The target is a DUF1330 domain-containing protein from Pseudomonadota: MNNPALFVAEFEISDAEGMTPYLTQIGATLEPFGGRLVSLDHNVVSLEGDTVKGGMAVIAFDDMEKAQAWYHSAAYQAIIPIRQKAARTRAYIIDGLAQ

The starting design is a 75-residue helical minibinder: SEEEYYEEVYFFLLQSAFIAELKHEARERGLPPFTDEEIERVEAAFKRFWEELGGDAQKVIARLDELIEKILRER

The predicted pose of the binder on its target:
């Protein structure tokens, strides 16, 4: 098995209707890179540091190169402005665990 | 309410991700691409699955592979 990579996004939605075009299109951007949603939660338990004020999503990829290629793909870059207008986000990619 | 907002957001996100995962898996198995008509039926199947699980994103994610396998087997 590869060393999976995890795209992690914290999102505080300010305009749920405005998010819809992003949400309906993101799957198509993930498909060529094999991205899979593995967690989605808006009742995050904050323990230390700044509080997570909204929700979190975790998307898994087979490796770091796939995750980064997806993020920088023309298709995903095209829908980022939709998300940024409708939500405040903080996102990063980490190495995942081989399971 | 805030809960209703997240349920709606999660529905669209999960449906989009589910279809992407379904298409990816079909291609990995060497199966034909889905037609537009097939995608419409798949979207309806996902909506029923979502409703049966009470719109609970965590329950849907935990059982998504079951739905994928059912659709690919019955295709």
């Amino acid at each position: 098995m590869n060393n999976p990579a995890l795209f992690v996004a914290e999102f505080e939605i300010s305009d749920a209707e405005g998010m819809t075009p992003y949400l309906t299109q993101i799957g198509a951007t993930l498909e060529p890179f094999g991205g899979r949603l593995v967690s989605l939660d808006h009742n995050v338990v904050s323990l230390e540091g700044d509080t997570v004020k909204g929700g979190m999503a975790v998307i898994a990829f087979d490796d770091m190169e796939k995750a980064q290629a997806w993020y920088h793909s023309a298709a995903y870059q095209a829908i980022i402005p939709i998300r940024q207008k409708a939500a405040r986000t903080r996102a990063y990619i980490i190495d995942g665990l081989a399971q | 309410s805030e809960e209703e907002y997240y349920e709606e957001v999660y529905f669209f996100l999960l449906q989009s991700a589910f279809i992407a995962e379904l298409k990816h898996e079909a291609r990995e198995r060497g199966l034909p691409p889905f037609t537009d008509e097939e995608i419409e039926r798949v979207e309806a199947a996902f909506k029923r699955f979502w409703e049966e699980l009470g719109g609970d994103a965590q329950k849907v994610i935990a059982r998504l592979d079951e739905l994928i396998e059912k659709i690919l087997r019955e295709r």

The site spans a helical stretch of the target, roughly A16 to F33, and the neighbouring strands carrying F11, I13 and R36 to D41, with H42 in the loop beyond. The binder lays helix 1 across this surface, while helix 3 meets target V38 to L40. All structures and outcomes here are computed predictions, plausible but not verified by measurement.

We begin with Y to F at position 10 in binder helix 1, where tyrosine rests against target F11, L40 and H42 and hydrogen-bonds to the H42 side chain and backbone. Predicted binding is improved, and this becomes the best design so far. Phenylalanine keeps the packing and adds target D41, while binder Y6 gains contacts with target I13 and G54. The hydroxyl's bonds appear dispensable, perhaps because they do not repay the cost of shedding water.

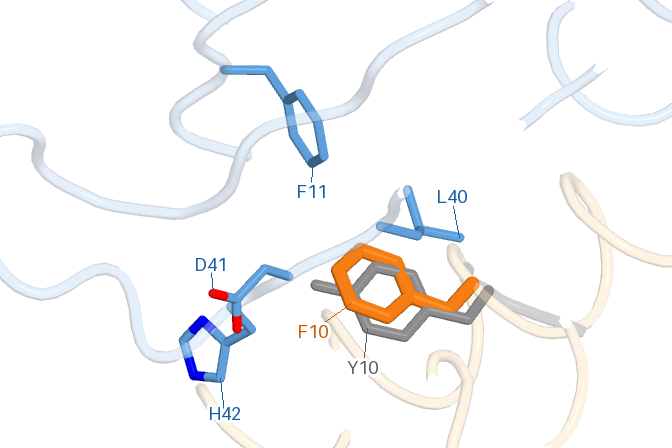
Y to F at position 10, with the old side chain gray, the new one orange, and target F11, L40, D41 and H42 blue. These views use one predicted model apiece and draw its polar contacts as dashes; a bond that most other predictions lack is treated as absent in the text.

With F10 carried forward, H to Y at position 24 replaces a helix 1 histidine that touches target E31 and bonds to its backbone. The mutation seems not to matter for modelled binding and is not kept. Tyrosine leans on target G34 instead, apparently an even trade.

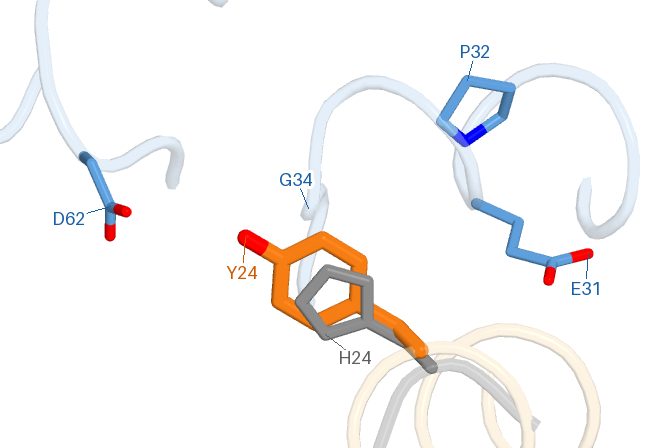
H to Y at position 24, beside target E31, P32 and G34.

Y to L at position 6, early in helix 1, replaces a ring that contacts target F11, I13, H42 and G54 and bonds to the I13 backbone. Should it be adopted, the target is expected to be held more weakly. Leucine reaches only H42, suggesting that it cannot span this patch as tyrosine does.

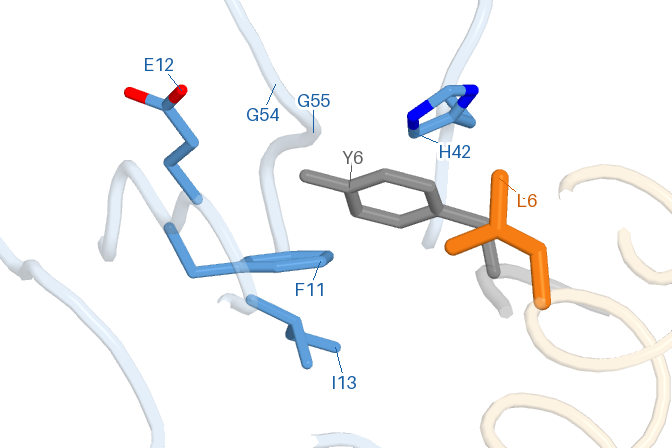
Y to L at position 6, near target F11, I13, H42 and G54.

F to P at position 10 exchanges the ring lying against target F11, L40, D41 and H42. Computed binding is impaired. Proline retains L40 and H42, and binder Y6 loses much of its packing. Proline also lacks a backbone amide hydrogen, so it probably disturbs helix 1.

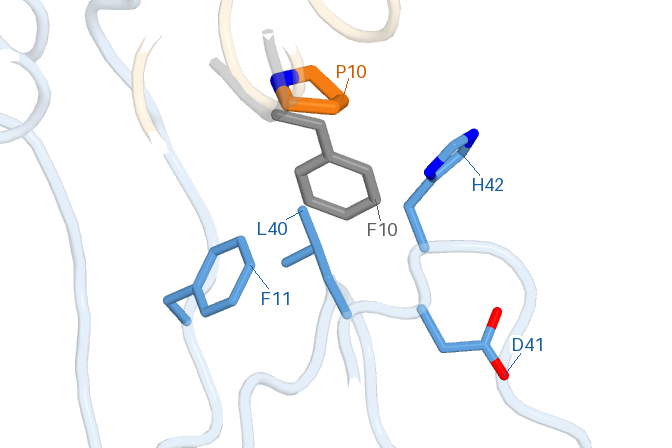
F to P at position 10, with target F11, L40, D41 and H42.

Y to E at position 6 puts an acid where tyrosine meets target F11, I13, H42 and G54. This seems to hurt predicted binding, so tyrosine stays. Glutamate, like leucine, touches only H42. With a charged and a greasy replacement faring alike, the missing aromatic side chain is the likely common cause.

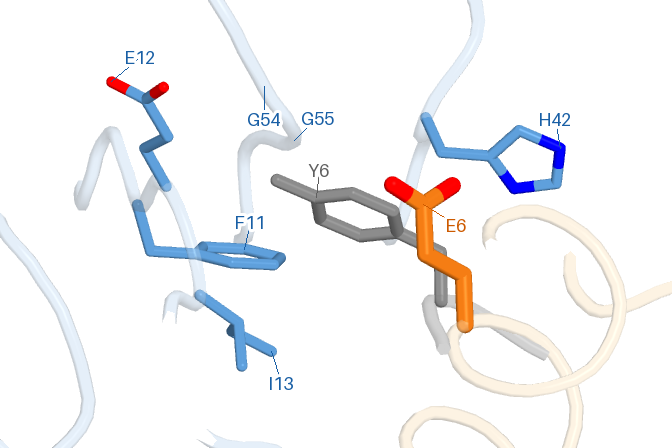
Y to E at position 6, near target F11, I13, H42 and G54.

Over on helix 3, I to Y at position 61 changes a residue seated on target V38, S39 and L40. With tyrosine, the target is predicted to be held far more weakly. The new side chain bonds to the target L37 backbone but packs only against V38, and binder A57 loses target L40. The ring is probably too bulky to let this helix settle on the strand.

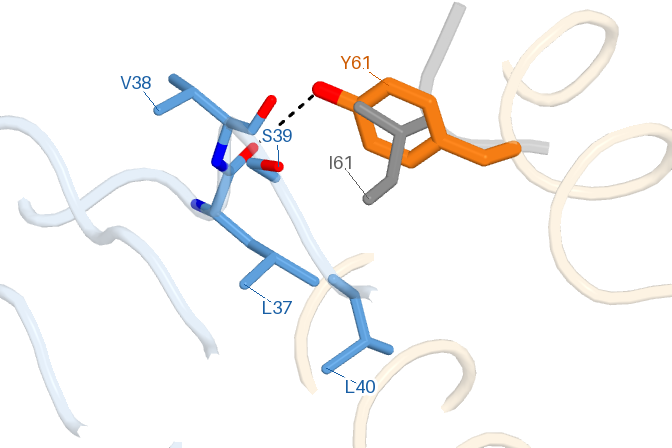
I to Y at position 61, alongside target L37 to L40.

F to D at position 10 sets a small acid in place of the ring contacting target F11, L40, D41 and H42. Modelled binding is roughly preserved, and phenylalanine stays. Aspartate keeps only L40 and H42. Binder Y6 loses target F11 and I13, while binder Y5 gains a bond to the I13 backbone. The contacts do not readily explain this tolerance, but the similar losses with proline suggest that its trouble lay in the backbone.

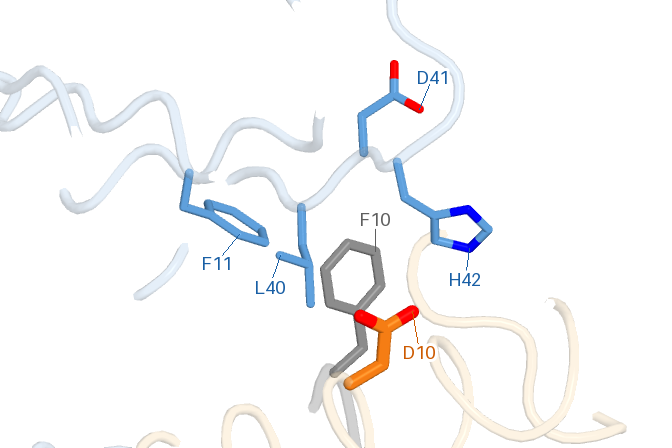
F to D at position 10, with target F11, L40, D41 and H42.

A to S at position 17 adds a hydroxyl to a helix 1 residue resting on target L37. It seems to make no real difference to predicted binding and is set aside. Serine only grazes target G27, L30 and L37, while binder L13 picks up L37, possibly compensating.

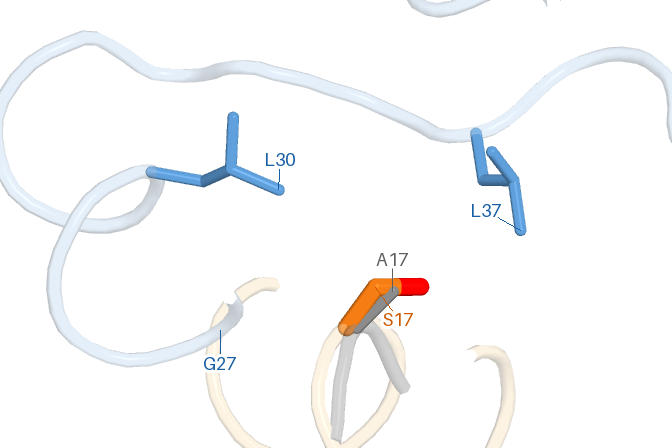
A to S at position 17, near target G27, L30 and L37.

E to H at position 3, near the binder's amino terminus, replaces a glutamate hydrogen-bonded to target H42. Should it be adopted, the target is expected to be held about as tightly, so glutamate remains. Histidine finds no lasting partner, which suggests that the bond contributes little.

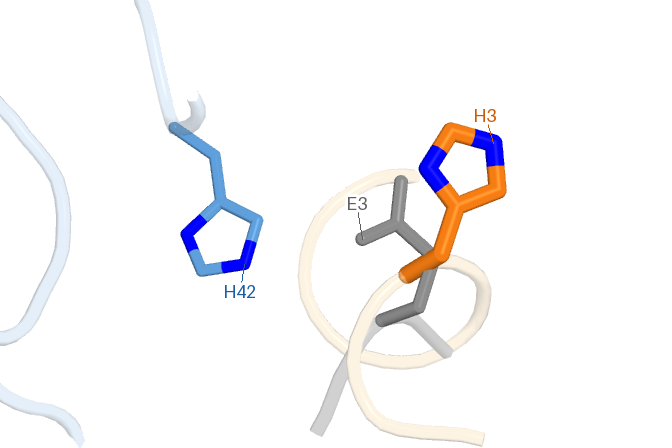
E to H at position 3, with target H42.

Next door, E to D at position 2 shortens a side chain that lies against target H42. Computed binding is essentially preserved, and the variant is not taken up. Aspartate makes no persistent contact, so this interaction also looks peripheral.

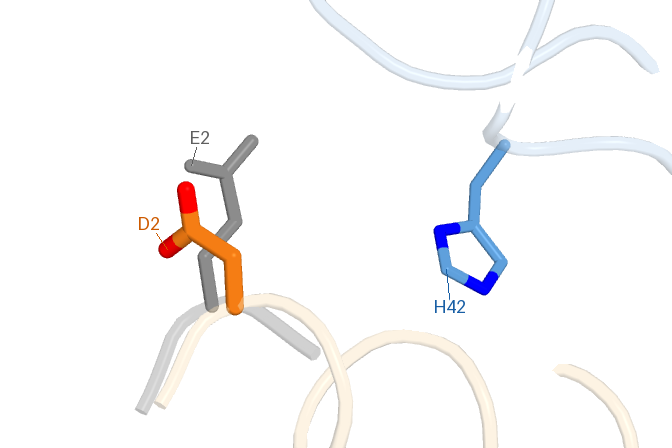
E to D at position 2, with target H42.

E to A at position 3 trims the glutamate bonded to target H42 down to a methyl group. This seems not to matter for modelled binding, and the best design so far stands. Alanine merely brushes H42, further evidence that neither the charge nor the bond is needed.

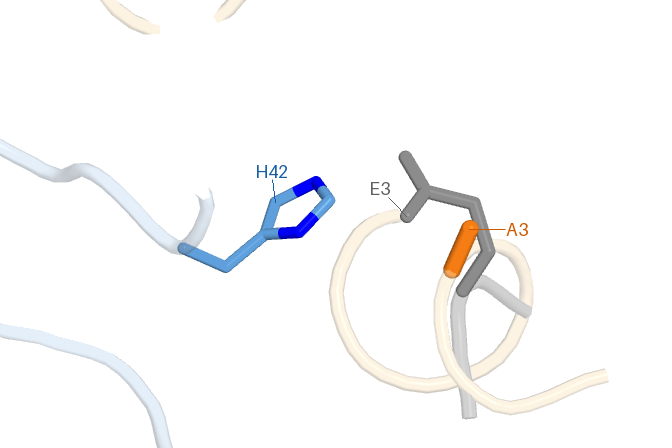
E to A at position 3, with target H42.

A to L at position 20 enlarges a helix 1 residue facing G27 and E31 on the target helix. With leucine, the target is predicted to be held far more weakly. It adds target L30, but binder L13, L14 and S16 lose their packing on target I26, L37 and T24, respectively. It probably wedges the two helices apart.

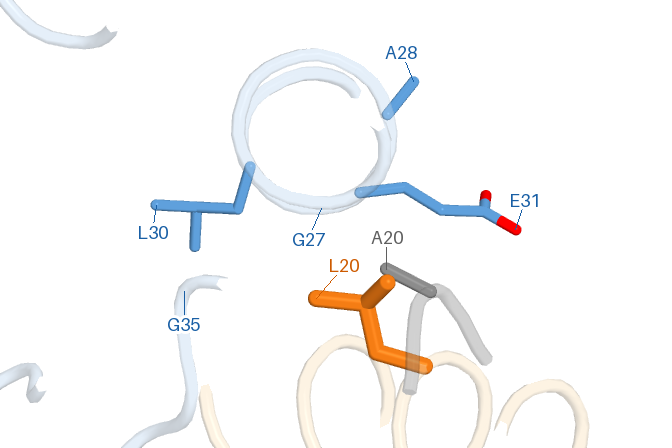
A to L at position 20, among target G27, A28, L30 and E31.

A to Y at position 20 puts a ring where the same alanine meets target G27 and E31. Predicted binding is impaired, though less than with leucine. Tyrosine adds target A28, and binder H24 shifts its hydrogen bond from the backbone of target E31 to the side chain. Bulk again seems unwelcome, although a flat ring may be easier to turn aside.

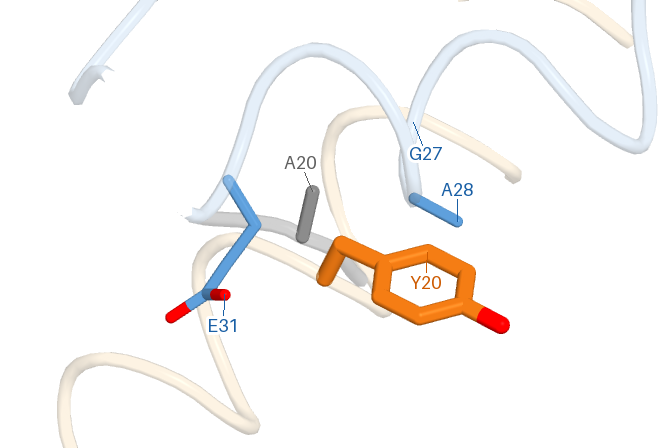
A to Y at position 20, beside target G27, A28 and E31.

A to G at position 20 removes the methyl group touching target G27 and E31. This seems to help computed binding, and the variant becomes the best design so far. Glycine scarcely touches either residue and nothing is gained elsewhere, so the contacts alone offer no explanation. Together with the larger replacements, it suggests that the helices have very little room between them here.

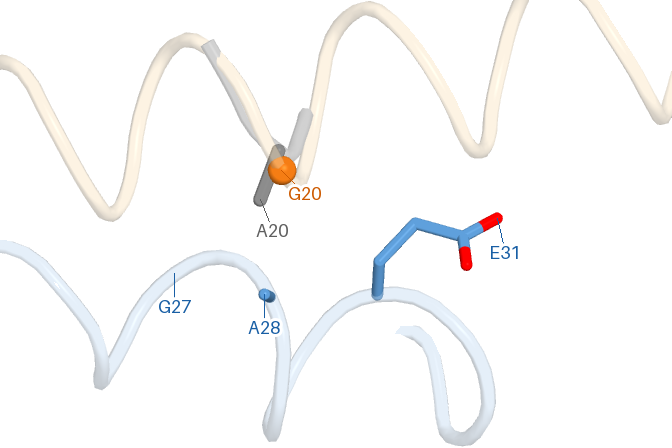
A to G at position 20, beside target G27, A28 and E31.

With F10 and G20 in place, L to K at position 64 alters a helix 3 residue that has no regular contact with the target. The target is now expected to be held more tightly, and lysine is carried forward. It bonds to the backbone of target L37, as does binder E21, while binder L13 and L14 gain packing on target L37 and L40, respectively. A long side chain ending in a hydrogen-bond donor plausibly suits an exposed strand carbonyl.

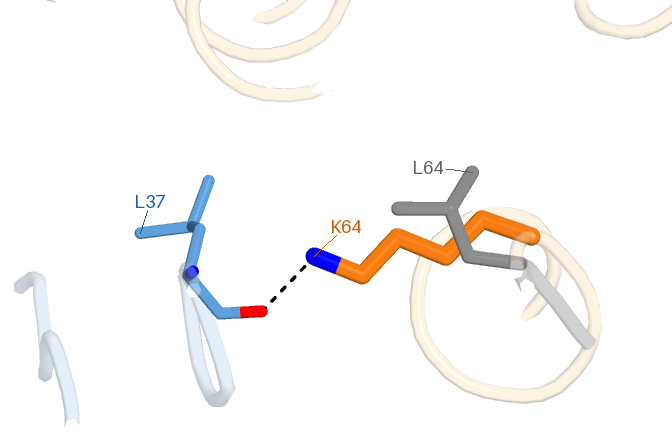
L to K at position 64, with target L37.

L to A at position 14 shortens a helix 1 leucine lying on target L37 and L40. Modelled binding is about preserved, and leucine is retained. Alanine hardly reaches L37, but binder I61 now contacts that residue and binder Y6 bonds to the target I13 backbone, which may offset the loss.

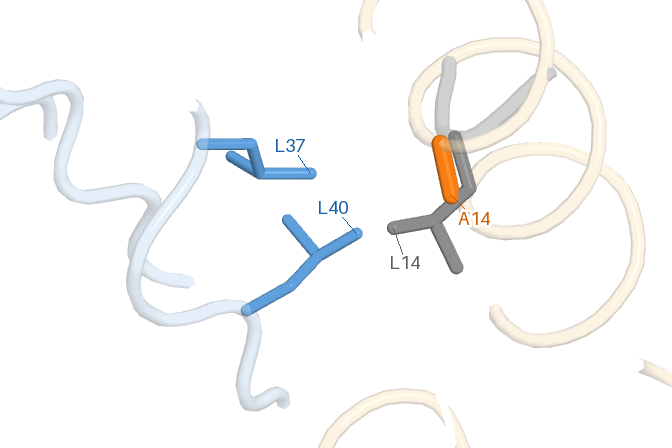
L to A at position 14, near target L37 and L40.

I to K at position 61 introduces a charge where isoleucine covers target V38, S39 and L40. This seems to hurt predicted binding severely. Lysine only skims S39, and binder E21 and K64 both lose their bonds to target L37. As with tyrosine, the likely problem is losing a compact hydrophobic group that seats helix 3.

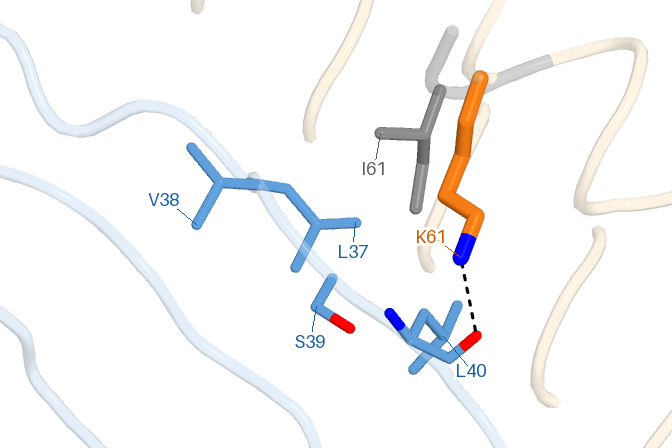
I to K at position 61, alongside target L37 to L40.

L to I at position 13 moves the branch point of a helix 1 side chain nestled among target L23, I26, L37 and L40. Should it be adopted, the target is predicted to be held about equally tightly, so leucine stays. Isoleucine keeps the same partners, and this hydrophobic patch apparently accepts either shape.

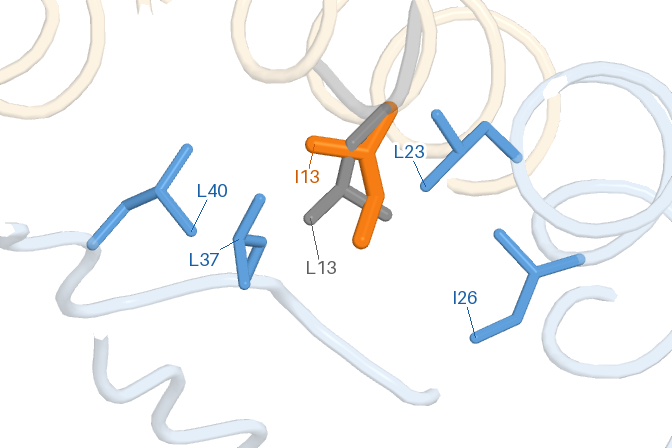
L to I at position 13, among target L23, I26, L37 and L40.

E to Y at position 3 replaces a glutamate that by now only grazes target H42. Computed binding is much the same, and the mutation is not kept. Tyrosine lies against H42 while binder Y5 loses its packing on target I13. This position seems largely indifferent to its side chain.

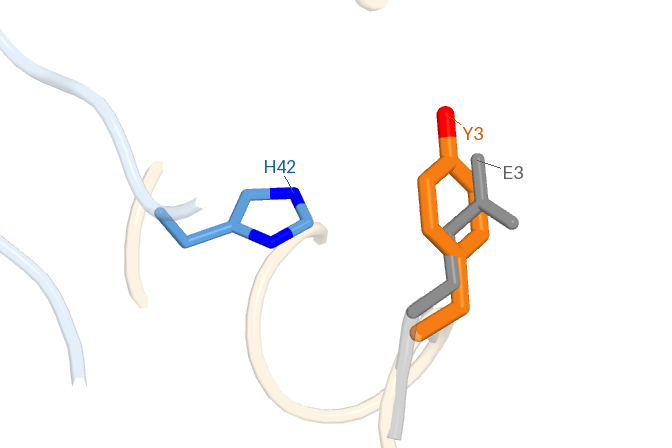
E to Y at position 3, with target H42.

The best design overall combines Y to F at position 10, A to G at position 20 and L to K at position 64. It ranks far above the start, with a confidently predicted interface: SEEEYYEEVFFFLLQSAFIGELKHEARERGLPPFTDEEIERVEAAFKRFWEELGGDAQKVIARKDELIEKILRER

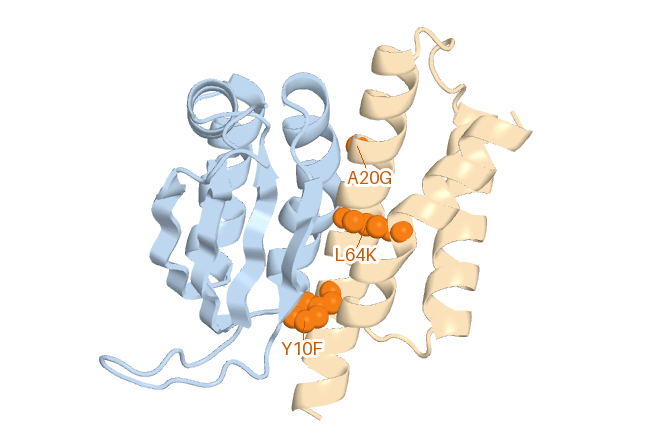
The final complex, with the target pale blue, the binder pale orange, and side chains that differ from the start as orange spheres.

For this target, the predictions favor a closely fitting helix that lays hydrophobic residues, here binder V9, F10, F12 and L13, over target F11, I13, L23, I26, L37 and L40. Binder position 6 prefers tyrosine to leucine or glutamate. Position 10 prefers phenylalanine to tyrosine, though it tolerates aspartate, and position 13 takes leucine or isoleucine. Position 20, opposite target G27 and E31, does best as glycine. Binder S16 bonds to the target helix backbone and binder R27 forms a salt bridge with target E31, although neither was varied.

On helix 3, the predictions favor a compact hydrophobic isoleucine at position 61 and a lysine at 64 that can reach the target L37 backbone. Binder positions 2, 3, 14, 17 and 24 tolerate the replacements tried. The things to avoid are proline at 10, bulk at 20, loss of the ring at 6, and a large aromatic or charged side chain at 61.